A binder for this site on a Parcubacteria type II toxin-antitoxin mRNA interferase toxin (RelE/StbE family) faces a mixed surface. Aromatic rings and prolines, mostly in loops, lie among histidines, carboxylates and exposed backbone, so the problem is to cover nonpolar groups without leaving their polar neighbours short of partners.

Target sequence: MRFRTHPVFDKEYAKLRAGEKMRFKIRRELFLKEPFHPLLHTHPLQGKYDGYWSINVGGNLRALYKYETSDSIVFSKIGTHHELFGS

Starting minibinder, 92 residues: MSFLNYLSEEEKEELFKVMVKQLEKMVEKLKNDKDLDEELEEAYVKQLQRDMKDLKYMFGYKSKNKRFKKKVKKRLSKLKKRFKKVIKKRRQ

This is the structural model for those sequences.
Amino acid sequence: MRFRTHPVFDKEYAKLRAGEKMRFKIRRELFLKEPFHPLLHTHPLQGKYDGYWSINVGGNLRALYKYETSDSIVFSKIGTHHELFGS
Amino acid sequence: MSFLNYLSEEEKEELFKVMVKQLEKMVEKLKNDKDLDEELEEAYVKQLQRDMKDLKYMFGYKSKNKRFKKKVKKRLSKLKKRFKKVIKKRRQ
């Protein structure tokens, strides 16, 4: 599976602490090998984020993505549960 | 609103196949890996149950393609039967 990042994701990612950036990179590699690994809590979203998926990338931090093809995704947003969903 | 509007019917069908293949790998891990600790085993079980529900909703319920819906239902039923058999055997 291939990935790229959206400009919005890049801006949000740049604001993360070094440890959070490292955690995302580790969880990204896990996701690319095993997209439904239990640590990721992978699931599709509804409502505001209909068409997107969420993975847990450590603590309250979540990465949102969508499929471009059956074999490619775009990481679209990253932030805490509160920042993304409002609580 | 539809998750499916930005993907072609062919891409949706292929995405479903890829996702089911990933779930099958997880079931094979549960079947074959006798060294999984209890907490990790339970986490795989819970995630698989969630995944089957999610795929049924996204590709079955939300799809307008009758032929594809039928294929999704049949395929997930087969996976669920295999999953249940594997879990029953592990819990003995």

None of these binders has been made or assayed; structures and binding effects alike are computed.

In the starting model, the binder's first helix sets Met19, Gln22, Leu23 and Met26 against target Phe36, while its second helix runs past target Pro38, His43, Pro44 and Trp53. An N-terminal loop meets the target strand carrying Tyr67. Each candidate derives from the parent sequence, meaning the best design so far.

The first candidate, Phe3Leu + Glu11Ser, ranks far lower than the parent sequence. In the parent, binder loop residue Phe3 rests on target Gly51, and Glu11 of the first helix hydrogen-bonds to the target Ser70 backbone. Smaller side chains could fall short of both, but the complex cannot be modelled reliably and neither substitution is isolated.

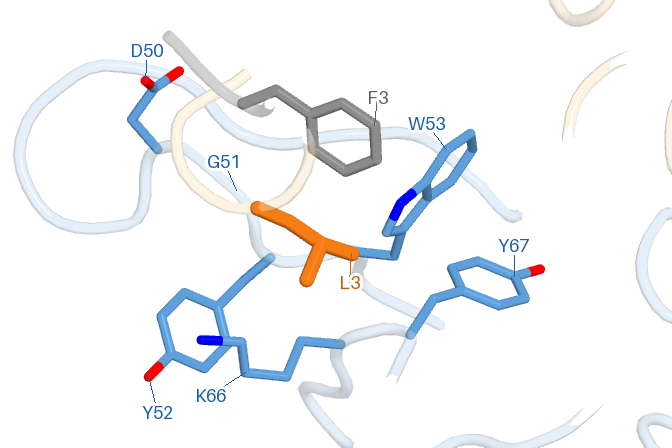
Phe3Leu overlaid on the parent pose, with the old side chain gray, the new one orange, and target residues including Gly51, Trp53 and Tyr67 blue. The close-ups each come from a single predicted structure, whose polar contacts are dashed; the text goes by what most predictions agree on, which may be fewer bonds.

With Leu23Phe + Gln47Asn, predicted affinity falls sharply. Binder Leu23 normally touches target Phe36, while Gln47, in the second helix, lies against target Pro38 and hydrogen-bonds to the Thr42 backbone. The added ring may crowd Phe36, or the shorter amide may fit poorly; without a dependable pose, both remain guesses.

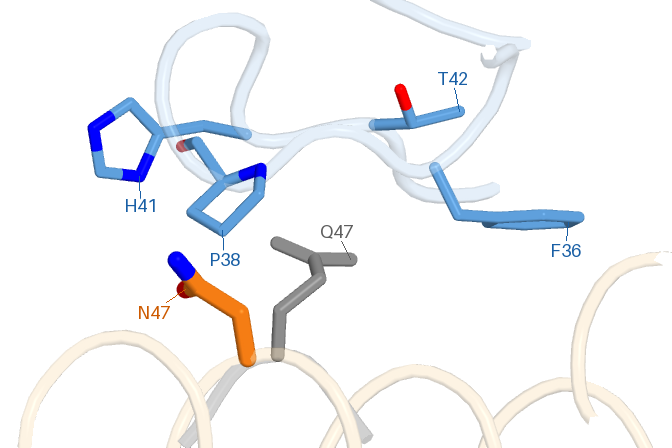
Gln47Asn overlaid on the parent pose, beside target Phe36, Pro38, His41 and Thr42.

Glu11Lys + Gln47Lys is far inferior by the score. Binder Lys11 gives up the bond to target Ser70 and only grazes Glu68 and Thr69. Lys47 keeps the contacts with target Pro38 and Thr42 and adds His41, but binder Tyr44 loses its hydrogen bond to target Glu34. The missing bonds may account for the drop, though the two lysines cannot be judged separately.

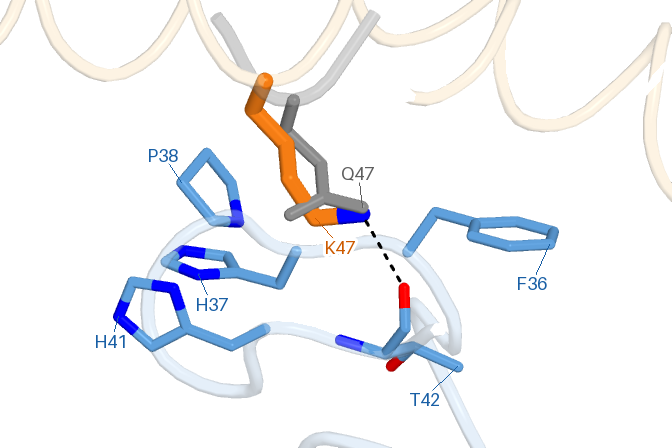
Gln47Lys with target Pro38, His41 and Thr42.

For Met19Ser + Gln47Asn, the modelled interaction gets much weaker, and no trustworthy pose emerges. Binder Met19 spans target Phe36, Trp53 and Tyr67 in the parent, so a small polar serine would plausibly leave a gap among those rings. However, Gln47Asn is again present and could share the responsibility.

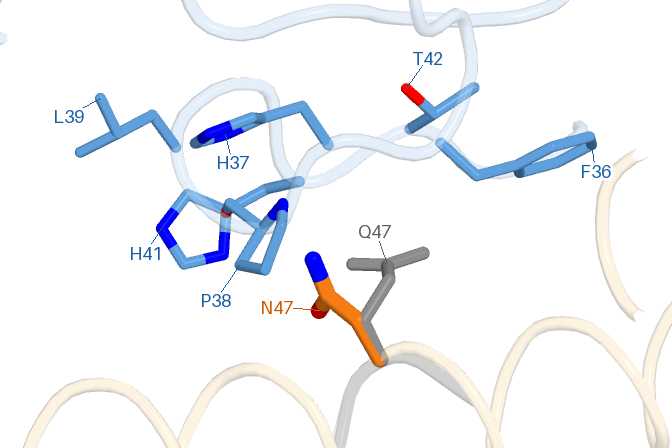
Gln47Asn superimposed on the parent pose, near target Phe36, His37, Pro38 and Thr42.

Asp54Met, in the second helix, is expected to hurt greatly. Where the aspartate meets only target Pro44, methionine also reaches Phe36 and Trp53. Meanwhile, binder Gln47 loses its bond to target Thr42, and binder Lys62 its salt bridge to target Asp50. The extra bulk may shift the helix, gaining nonpolar contact at the expense of polar links on either side.

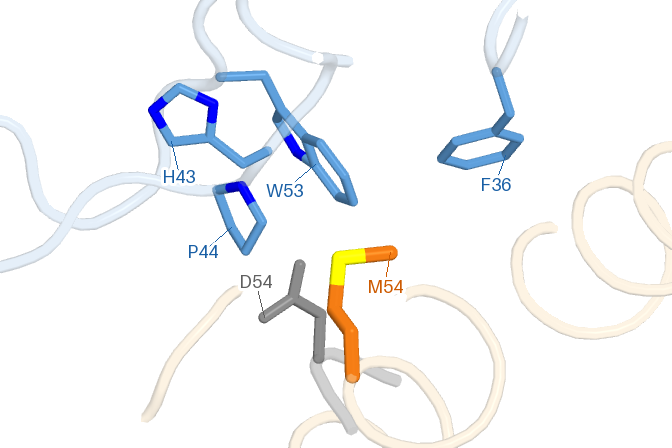
Asp54Met among target Phe36, His43, Pro44 and Trp53.

Glu14Asp + Met58Leu ranks higher and becomes the parent sequence. In the binder's first helix, the shorter Asp14 largely withdraws from target Ser70. In the second, Leu58 covers target Pro44 and Trp53, as methionine did. The less flexible leucine may suit these rings better, but the contacts show no clear cause, and the gain belongs to the pair.

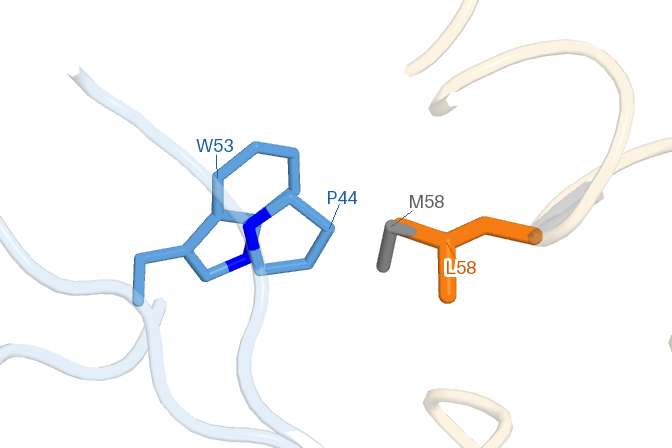
Met58Leu against target Pro44 and Trp53.

Predicted affinity falls steeply with Gln22Ala. The glutamine lies across target Pro35 and Phe36, whereas alanine makes no lasting contact. Binder Tyr6 and Arg50 also lose their packing against target Tyr67 and His43, respectively, which suggests that the reach of Gln22 helps seat the whole binder.

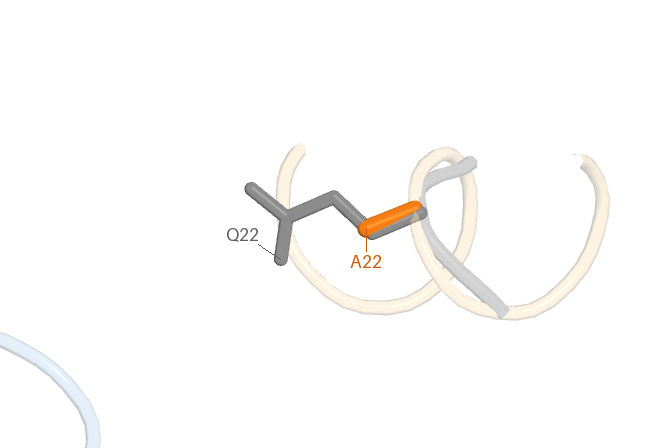
Gln22Ala with the parent binder overlaid on the candidate's pose, and no target residue near enough to draw.

Ser2Asn + Leu7Trp, both in the binder's N-terminal loop, leaves the ranking essentially unchanged. Two marginal positions now engage: Asn2 forms a backbone hydrogen bond with target Asp50, and Trp7 lies along target Tyr67, Glu68 and Thr69. Yet binder Tyr6 loses its hold on target Lys66 and Tyr67, so the loop appears to trade one attachment for another. The parent sequence stays.

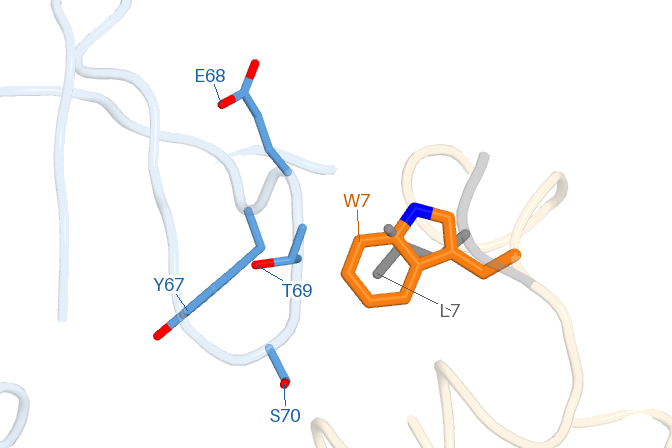
Leu7Trp alongside target Tyr67, Glu68, Thr69 and Ser70.

Asp14Tyr ranks far lower. The aspartate only brushes target Ser70, but the tyrosine meets target Lys33, with the binder in a different pose. A lightly engaged position is evidently not always free space, and a large ring here may be incompatible with the original arrangement.

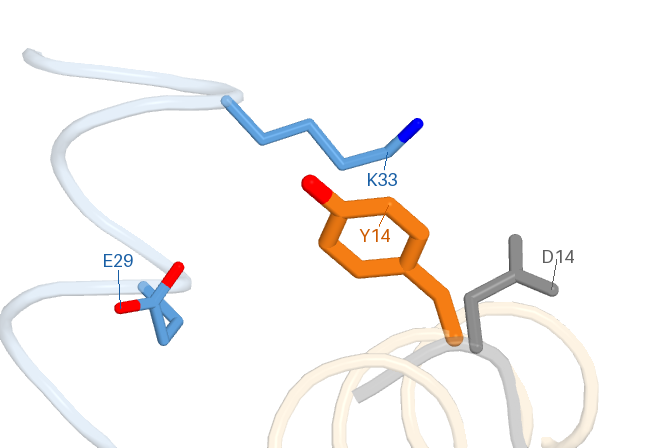
Asp14Tyr with target Glu29 and Lys33, the parent binder overlaid on the candidate's pose.

Tyr44His makes the modelled interaction much weaker. In the current parent, this second-helix tyrosine rests on target Pro38 and hydrogen-bonds to Glu34 and His37. Histidine is also aromatic and polar, but probably too short to serve the same partners. The candidate's placement is too uncertain to confirm this.

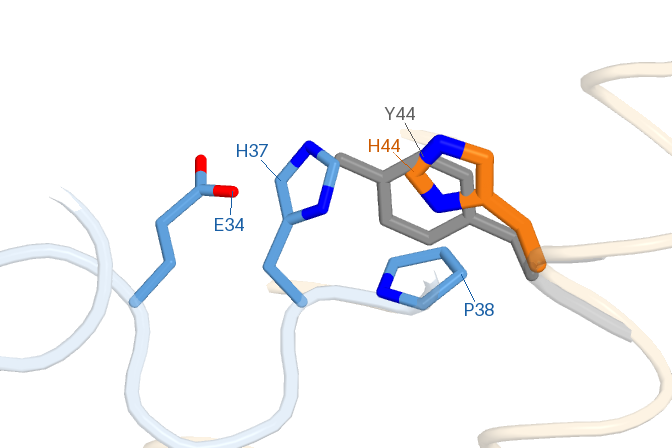
Tyr44His overlaid on the parent pose, with target Glu34, His37 and Pro38.

Leu58Tyr is inferior by the score. The tyrosine keeps target Pro44 and gains a hydrogen bond to Gln46, but leaves Trp53. Elsewhere, binder Phe3 picks up target Pro44, while binder Tyr6 loses its packing with target Tyr67. Both methionine and leucine reach Trp53 from position 58, so that nonpolar contact seems worth more than the new bond.

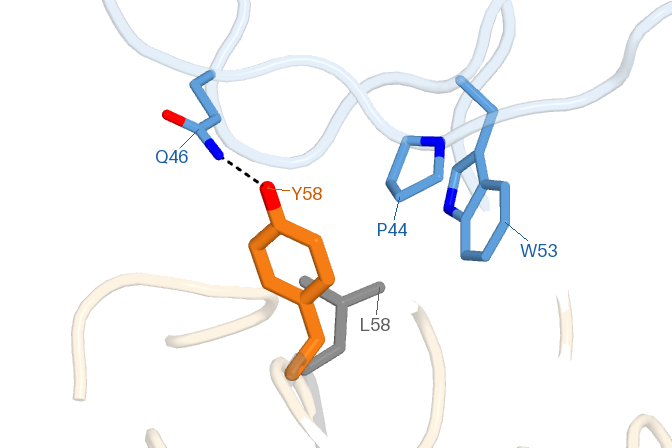
Leu58Tyr near target Pro44, Gln46 and Trp53.

Leu23Phe + Tyr44Met is expected to hurt severely, and the model settles on no reliable binding mode. Methionine cannot reproduce the tyrosine's hydrogen bonds to target Glu34 and His37, and phenylalanine may crowd target Phe36. Leu23Phe appears only in pairs, so its own cost is unknown.

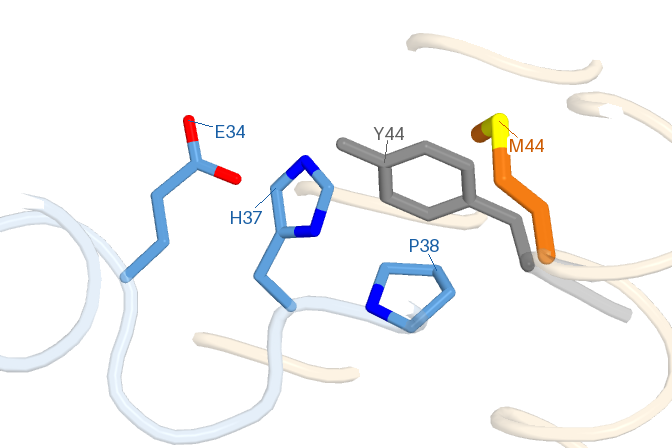
Tyr44Met with target Glu34, His37 and Pro38.

With Tyr57Phe, predicted affinity holds about level, and the parent sequence is retained. Either ring on the binder's second helix merely skims target Gln46, so the hydroxyl seems to contribute little.

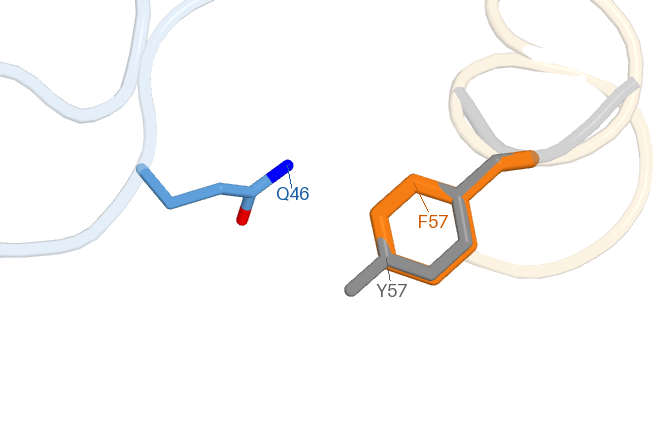
Tyr57Phe beside target Gln46.

Asp51Thr raises predicted affinity and is carried into the parent sequence. Both side chains sit against target Phe36 from the second helix, so the likely explanation is the chemistry of that contact. A carboxylate is costly to shield from water beside a phenyl ring, whereas threonine is neutral, similar in size and offers a methyl group.

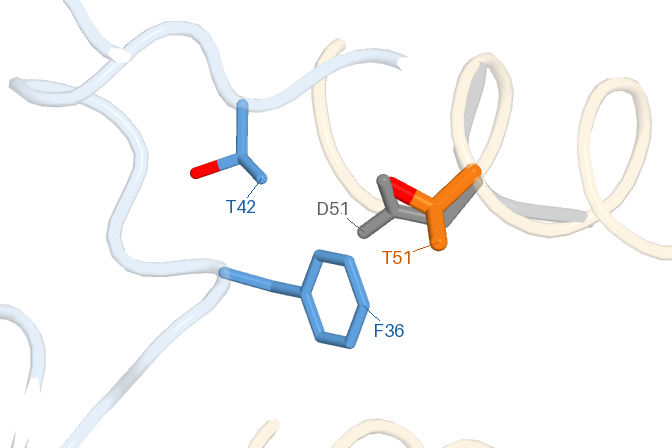
Asp51Thr with target Phe36 and Thr42.

Gln47Ser + Gly60Tyr scores about even with the new parent and is not kept. Binder Ser47 stays on target Pro38 but bonds to the backbone of Phe36 instead of Thr42. Tyr60, like the glycine, finds no regular target partner. Binder Tyr57 settles against target Gln46 while binder Arg50 leaves target His43, changes that seem to matter little overall.

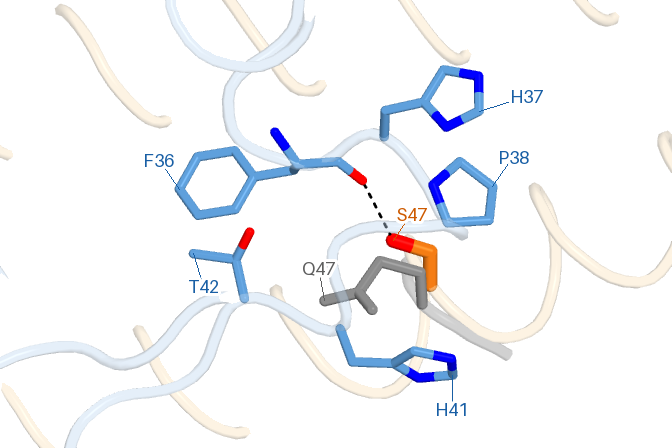
Gln47Ser amid target Phe36, His37, Pro38, His41 and Thr42.

Gln47Ser alone also ranks about the same, leaving the parent sequence in place. The hydrogen bond again moves to the target Phe36 backbone, and binder Arg50 again leaves target His43. One backbone partner can apparently replace the other, and the comparison implies that Gly60Tyr adds little.

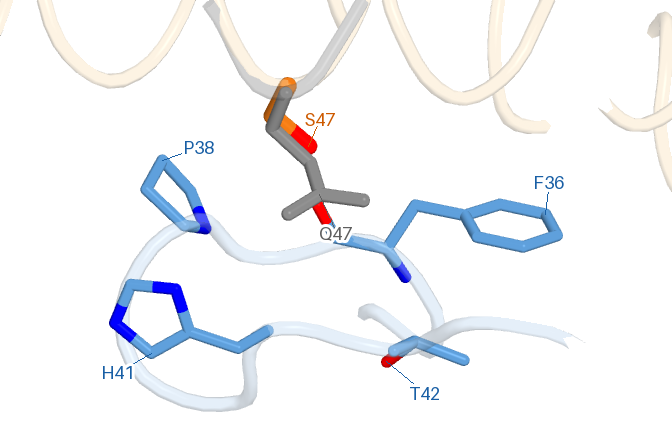
Gln47Ser with target Phe36, Pro38, His41 and Thr42.

The best design overall carries Glu14Asp + Asp51Thr + Met58Leu. It ranks higher than the start, and its interface is predicted with confidence.

Final sequence: MSFLNYLSEEEKEDLFKVMVKQLEKMVEKLKNDKDLDEELEEAYVKQLQRTMKDLKYLFGYKSKNKRFKKKVKKRLSKLKKRFKKVIKKRRQ

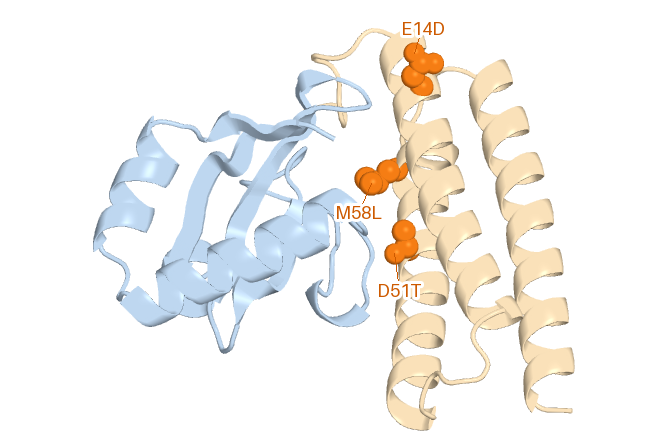
The whole final complex, with the target pale blue, the binder pale orange, and the side chains that differ from the start as orange spheres.

The predictions favor a binder that surrounds target Phe36 with uncharged side chains. Met19, Gln22, Leu23, Met26 and Thr51 do this, with Met19 also reaching target Trp53 and Tyr67, and Leu15 adding cover on Tyr67. Position 22 needs more reach than alanine offers, and position 51 does better with threonine than aspartate. At position 58, an aliphatic residue such as leucine, touching both target Pro44 and Trp53, is preferred to tyrosine.

Around this core, the models favor keeping binder Tyr44 for target Glu34, His37 and Pro38, and Asp54 beside target Pro44, where it leaves the salt bridge from binder Lys62 to target Asp50 intact. Position 47 accepts glutamine or serine, each bonding to target backbone; asparagine and lysine appear only in poorly ranked pairs. The substitutions to avoid are those that shorten Gln22 or Tyr44, or add bulk as Asp14Tyr and Asp54Met do. On this surface, new contacts bring no predicted gain when they displace existing ones.